The target was a putative quinol monooxygenase from Rosenbergiella epipactidis, possibly a single domain of it: MTVEILARLKTKPEYAQTAHELLLRIVNETHKEEGCEEYQLHVDVEHCHHFVMTEKWRSQSDLDKHSHSAHIEALKSVMDKYFTEFSLFNMTRLS

The starting binder was a nanobody: DVQLVESGGGLVQPGGSLRLSCAASESIFRSFTVAWYRQGPGEQRELVAVIFADGYTIYADSVKGRFTISRDNAKNMVYLLMSNLRPEDTAVYYCNRNRRTPWGQGTQVTVSS

Predicted starting complex, target first:
């Protein structure tokens, strides 16, 4: 059963560029993971420090392995330094 | 199916240095992010340092300024240079790229006077 995720990330304004570059590195690493079907980073055009990651995973097991990957653990280690908000939503596509 | 093998641990005095090595059995290793972890007595495994494929690094606060992670893609190696070691750095050290890669045996680092 595929899993669809929306992650919302809000950076501290002074870290917006640094966080953006780290998130792009994470996108590149995540595309190499087995079971990653979509992993795309967006920025709010009106708020340059608000990001959205849209994700699709082959299975919950693949998503769980992703959450413990080195690149995600790296993100977690700097979360409080770069970000003021992080929210995850499990989604079902309606269209 | 890629195995990572740790080496270079040992007994060292406080303030001393060690370099740990992480070797892969396959050359695909140089395409991936690799991290060092450690597990002290009775503790959970914790992240120490990360190196991305492009060489970008991130460190846990507890080791920042004392440890250096690096990679040598020609040799399929990742290293952890540990300087100014403290007793609280005593642990089994492991390298890995994600939980899909089996954990190796680790390498014991003991910092003791």
């Amino acid at each position: 059963m595929t899993v669809e995720i929306l992650a919302r990330l809000k950076t501290k304004p002074e870290y917006a560029q640094t966080a953006h570059e780290l998130l792009l590195r994470i996108v590149n690493e995540t595309h190499k993971e087995e079971g990653c079907e979509e992993y795309q980073l967006h920025v709010d055009v009106e708020h340059c420090h608000h990001f959205v990651m849209t994700e699709k995973w082959r299975s919950q097991s693949d998503l769980d392995k992703h959450s413990h990957s080195a690149h995600i653990e790296a993100l977690k280690s700097v979360m409080d330094k770069y970000f003021t908000e992080f929210s995850l939503f499990n989604m079902t596509r309606l269209s | 199916d890629v195995q990572l093998v740790e080496s270079g641990g040992g007994l060292v005095q406080p303030g001393g240095s060690l370099r740990l090595s992480c070797a892969a059995s396959e050359s695909i290793f140089r395409s991936f992010t690799v991290a060092w972890y450690r597990q002290g007595p009775g503790e959970q495994r914790e992240l120490v340092a990360v190196i991305f494929a492009d060489g970008y690094t991130i460190y846990a606060d507890s080791v920042k300024g004392r440890f250096t992670i690096s990679r040598d893609n020609a040799k399929n190696m990742v290293y952890l240079l540990m300087s100014n070691l403290r007793p609280e750095d005593t642990a089994v050290y492991y390298c890995n790229r994600n939980r899909r890669t089996p954990w190796g045996q680790g390498t014991q680092v003991t910092v003791s006077s």

The site was almost entirely helical. One stretch of the target, from Thr18 to Lys32, offered hydrophobic Leu22 and Ile26 alongside charged Arg25, Glu29 and Lys32. Another, from Asp64 to Tyr82, included Lys65, His68, His71, Glu73, Val78 and the small Ala70 and Ala74.

Residues are numbered sequentially along each chain, without an antibody numbering scheme. Every structure and binding effect here was inferred by computation, and none was observed experimentally. Each round tested an edit to the parent, the best binder up to that point.

Round 1 introduced p.Tyr56Glu, and predicted binding was diminished. In CDR2, Tyr56 had rested against the target's Arg25, whereas the variant could not be placed reliably. Glutamate could in principle pair with arginine, but its charge apparently did not replace the broad face of an aromatic ring.

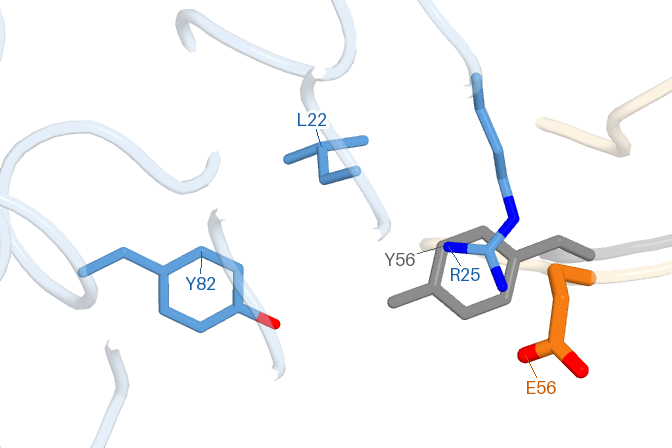
The p.Tyr56Glu edit near Leu22, Arg25 and Tyr82, with the old side chain gray, the new one orange and target residues blue. Dashes in these pictures mark polar contacts in a single prediction; the text counts only contacts that most of the models share.

In round 2, the predicted consequence of p.Val50Trp for complex formation was a loss. Val50, in CDR2, had sat against the target's Ala74, and with tryptophan the binding position became uncertain. An alanine lets a partner approach its helix closely, so there was probably little room for an indole.

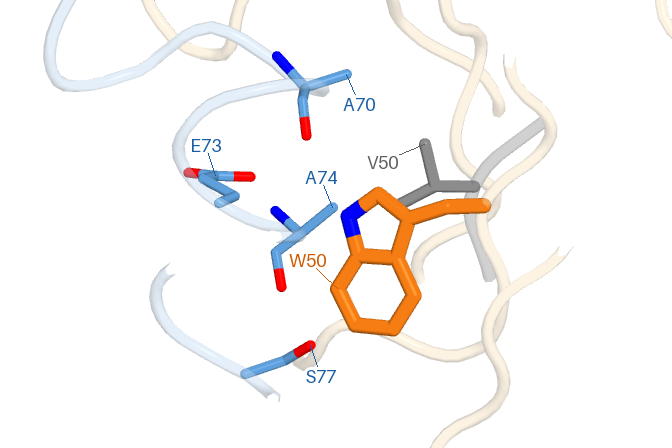
The p.Val50Trp edit beside target Ala70, Glu73, Ala74 and Ser77.

The short version for p.Thr33Asn, in round 3, was likely worse binding. Thr33 in CDR1 had hydrogen-bonded to the target's Glu29 through both backbone and side chain, while touching Ala70. The variant gave no dependable complex. Asparagine can donate hydrogen bonds too, but its different reach and missing methyl group may have spoiled the fit.

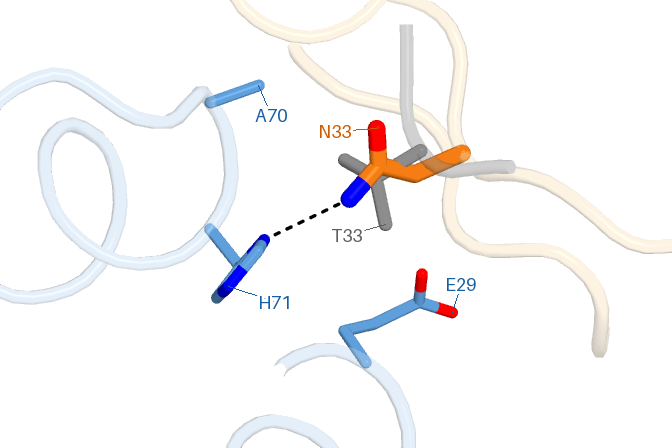
The p.Thr33Asn edit with target Glu29, Ala70 and His71.

With p.Asp54Leu swapped in for round 4, the nanobody ended up a much weaker predicted binder. Asp54 in CDR2 had formed a salt bridge with the target's Arg25. Leucine is similarly branched but offers no charge or hydrogen bonding, which may explain why no convincing arrangement emerged.

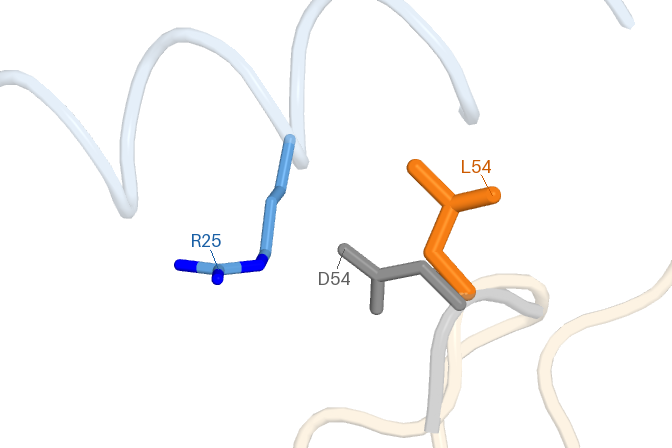
The p.Asp54Leu variant laid onto the parent's pose, next to target Arg25.

Round 5 tried p.Asp54Asn, and modelled binding was sharply diminished. Again the complex was poorly defined. Asparagine keeps nearly the size and shape of aspartate, so this comparison pointed to the negative charge as what mattered opposite the target's Arg25.

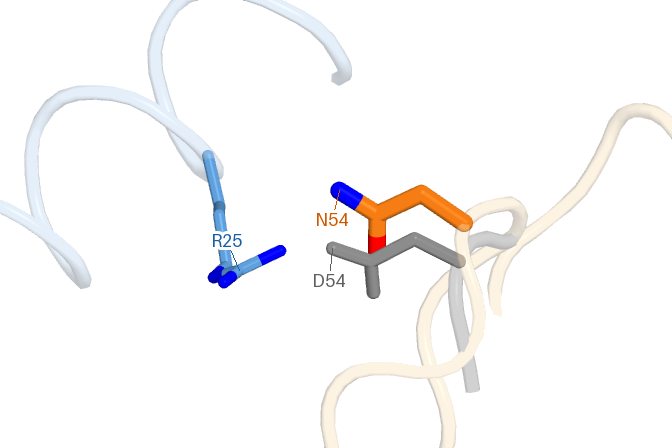
The p.Asp54Asn edit facing target Arg25.

For p.Ser31Leu in round 6, the computed consequence was a large gain. This CDR1 position made the same backbone hydrogen bond to the target's Lys32 before and after, so the differences lay elsewhere. The binder's Thr33 now touched His71, Phe52 reached Ile26, and Asn98 hydrogen-bonded to the backbone of Lys65. Packing was lost between binder Thr33 and Glu29, Leu47 and Glu73, and Arg100 and Glu34. Leucine may have reseated the loop, though its own contacts did not explain the gain. The variant became the parent.

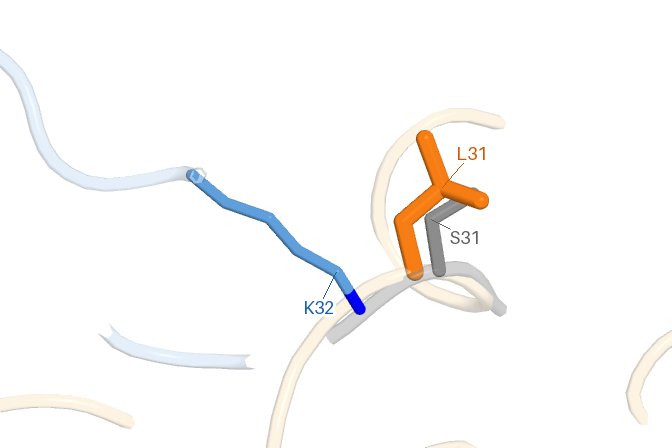
The p.Ser31Leu edit alongside target Lys32.

Round 7's p.Val34Met came down to likely no change in binding. Both side chains at this CDR1 position only grazed the target's Ala70, suggesting that neither contributed much directly. The binder's Thr33 and Leu47 regained their packing against Glu29 and Glu73, and Val50 touched Ala70, without evident benefit. The parent kept valine.

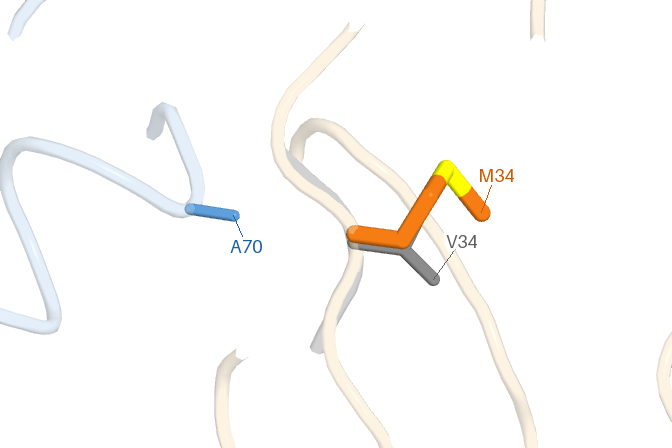
The p.Val34Met edit near target Ala70.

Swapping in p.Tyr56Leu in round 8 left a far weaker binder, by prediction. Tyrosine had lain against the target's Arg25, and the leucine variant had no trustworthy placement. With both an acid and an aliphatic residue falling short, the flat ring seemed important, plausibly through a cation–π interaction.

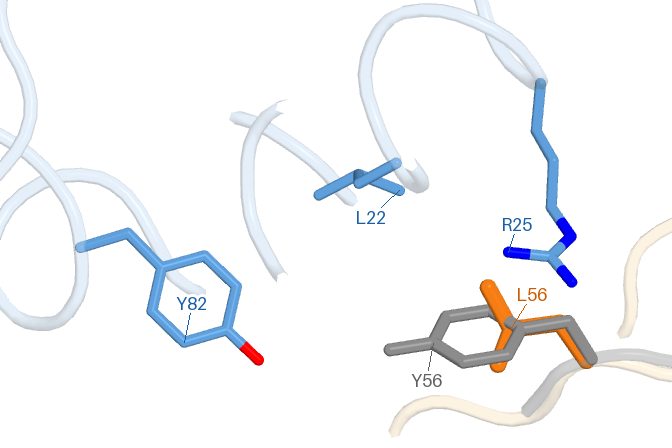
The p.Tyr56Leu edit with target Leu22, Arg25 and Tyr82.

Round 9 repeated p.Thr33Asn on the Leu31 parent, and expected binding was greatly diminished. Here threonine had hydrogen-bonded to the target's Glu29 while nestling against Ala70 and His71. Asparagine again left the complex unresolved, suggesting that a compact side chain able to serve both helices was needed.

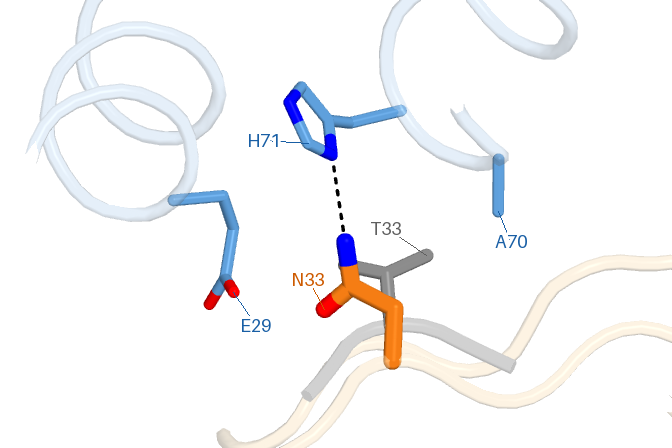
The p.Thr33Asn edit on the Leu31 parent, among target Glu29, Ala70 and His71.

In round 10, p.Ile58Thr meant a large predicted loss for complex formation. Ile58 in CDR2 had covered a hydrophobic patch formed by the target's Leu22, Ala74 and Val78, and the variant found no clear position. Threonine keeps the β-branch but is shorter and polar, so it probably filled that patch poorly.

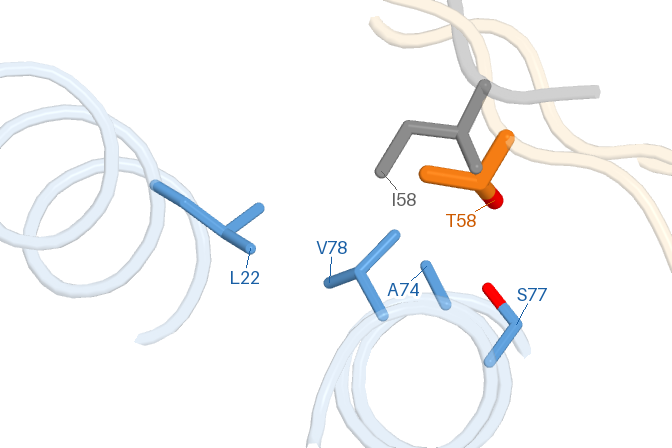
The p.Ile58Thr edit opposite target Leu22, Ala74, Ser77 and Val78.

For round 11's p.Arg99Lys, the verdict was likely unchanged binding. In CDR3, lysine reproduced what arginine had done: a backbone hydrogen bond with the target's His68, packing against His68 and Glu73, and a salt bridge with Glu73. Either long, positive side chain seemed adequate, and arginine stayed.

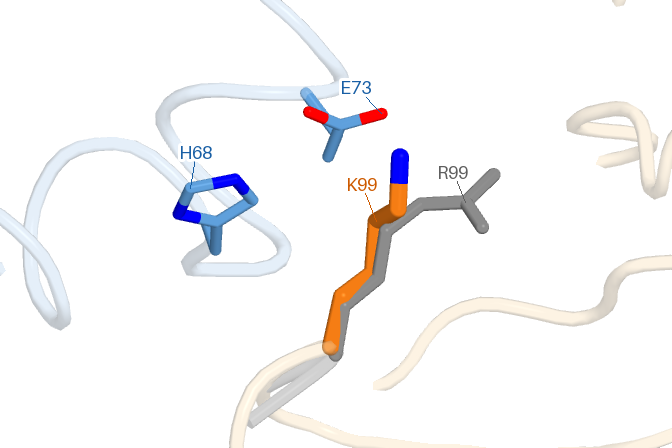
The p.Arg99Lys edit beside target His68 and Glu73.

Given p.Phe32Asp in round 12, the nanobody became a much weaker binder in the model. Old and new residues at this CDR1 position scarcely met the target's Glu29 and Lys32. However, the binder lost the contact of Phe52 with Ile26 and the hydrogen bonds of Arg97 to Ala70 and Asn98 to Lys65, regaining only Thr33's packing on Glu29. Phenylalanine may have been supporting the loops from within.

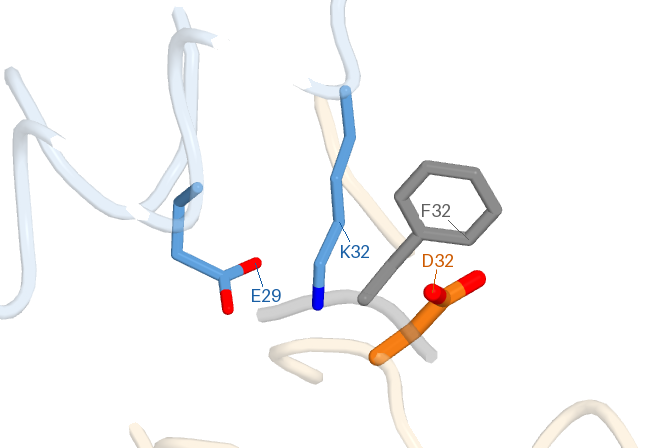
The p.Phe32Asp edit near target Glu29 and Lys32.

Round 13 brought p.Thr101Asp, and predicted binding was enhanced. Threonine in CDR3 had only brushed the target's Lys65, whereas aspartate formed a salt bridge with it. An acid probably suited this spot because it gave the lysine a partner near the arginine-rich CDR3. The edit joined Leu31 in the new parent.

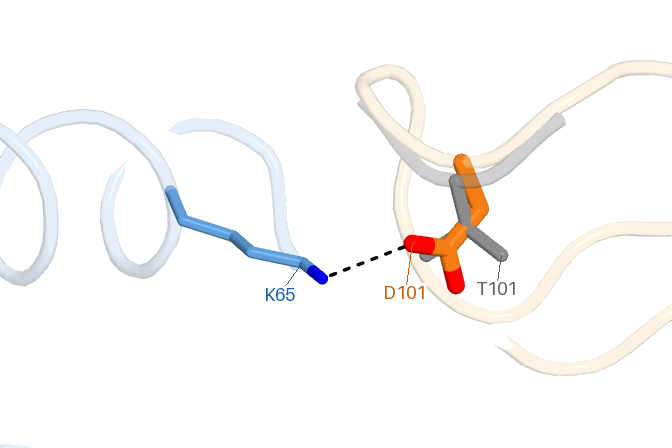
The p.Thr101Asp edit facing target Lys65.

The modelled consequence of p.Ile58Tyr, in round 14, was a large loss. Where isoleucine had fitted against the target's Leu22, Ala74 and Val78, tyrosine yielded no credible complex. Together with the threonine result, this suggested that the patch needed a nonpolar side chain of intermediate size.

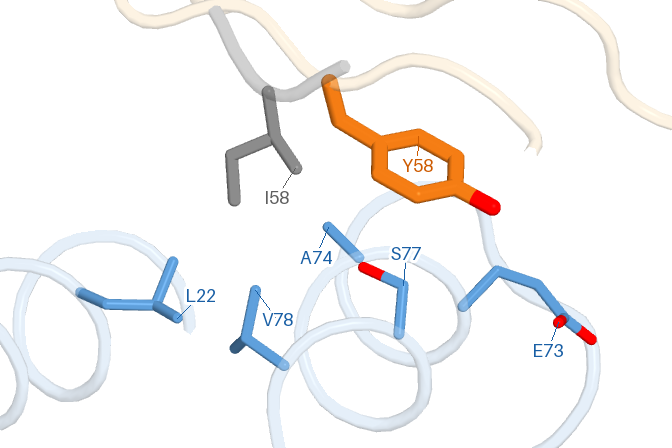
The p.Ile58Tyr edit with target Leu22, Glu73, Ala74, Ser77 and Val78.

In brief, p.Asp54Trp in round 15 gave likely much worse binding. The acid that had paired with the target's Arg25 was gone, and the variant could not be positioned with confidence. Although tryptophan can stack on arginine, it fell short like leucine and asparagine, consistent with a need for charge here.

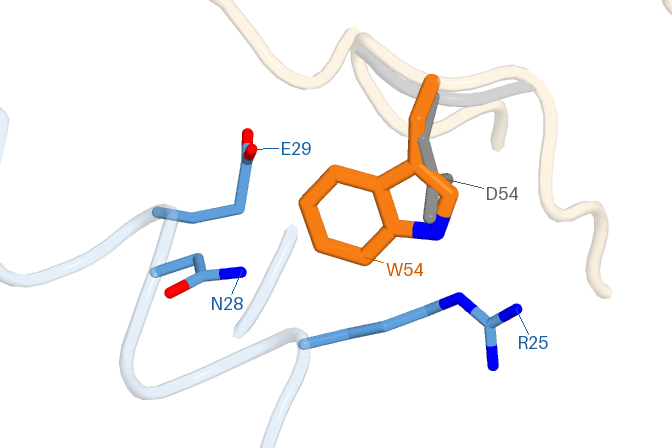
The p.Asp54Trp variant laid onto the parent's pose, near target Arg25, Asn28 and Glu29.

With p.Arg97His in round 16, the result was a far weaker predicted binder. Histidine kept this CDR3 position's backbone hydrogen bond with the target's Ala70, and the binder's Arg100 even gained a contact with Lys65. The contacts therefore did not account for the drop; arginine may have helped to shape the loop.

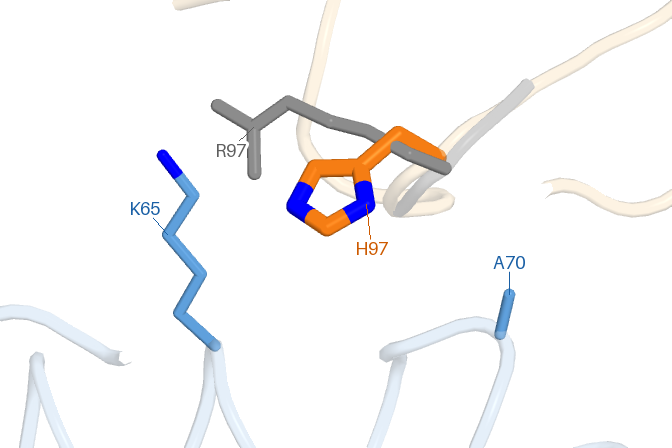
The p.Arg97His edit beside target Lys65 and Ala70.

Round 17 introduced p.Ala53Thr, and computed binding was enhanced. Alanine in CDR2 had hardly reached the target's Glu29 and Lys32, but threonine hydrogen-bonded to both and rested against Glu29. A hydroxyl can donate to a carboxylate and accept from a lysine, which probably suited this pair. The binder's Leu31 lost its backbone bond to Lys32, while Arg100 gained contact with Lys65. The edit was kept.

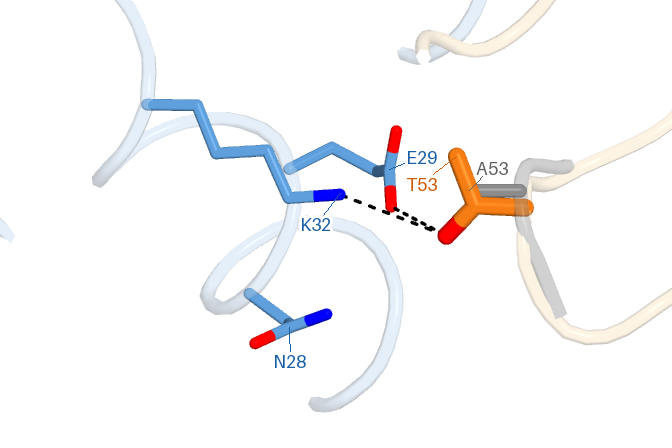
The p.Ala53Thr edit with target Asn28, Glu29 and Lys32.

The best design overall was p.Ser31Leu/p.Ala53Thr/p.Thr101Asp, which had a confidently modelled interface and was predicted to bind far better than the start: DVQLVESGGGLVQPGGSLRLSCAASESIFRLFTVAWYRQGPGEQRELVAVIFTDGYTIYADSVKGRFTISRDNAKNMVYLLMSNLRPEDTAVYYCNRNRRDPWGQGTQVTVSS

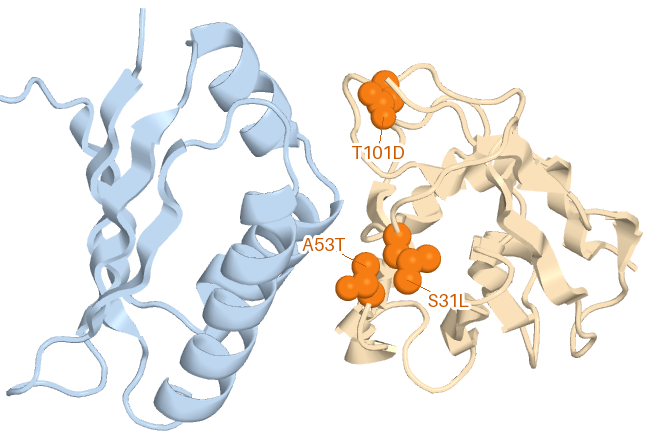
The final complex, with the target pale blue, the binder pale orange and the side chains differing from the start as orange spheres.

Against this target, the predictions favored a binder whose CDR2 spanned both helical stretches. The target's Arg25 called for an acid at binder position 54 and an aromatic ring at 56. The hydrophobic surface around Leu22, Ile26, Ala74 and Val78 suited a compact Val50, a medium-sized Ile58 and the ring of Phe52, although Phe52 was never varied. The target's Glu29 and Lys32 were served by small hydroxyl-bearing residues, with Thr33 bonding to the former and Thr53 to both.

In CDR3, the predictions favored an acid at 101 opposite the target's Lys65 and accepted either arginine or lysine at 99 opposite Glu73, with backbone hydrogen bonds securing the loop to Lys65, His68 and Ala70. The binder's Leu31, Phe32 and Arg97 were also preferred, perhaps for their effects on loop shape. The changes to avoid were neutralizing position 54, removing the ring at 56 or 32, adding large aromatics at 50 or 58, making 58 small and polar, and placing asparagine at 33 or histidine at 97.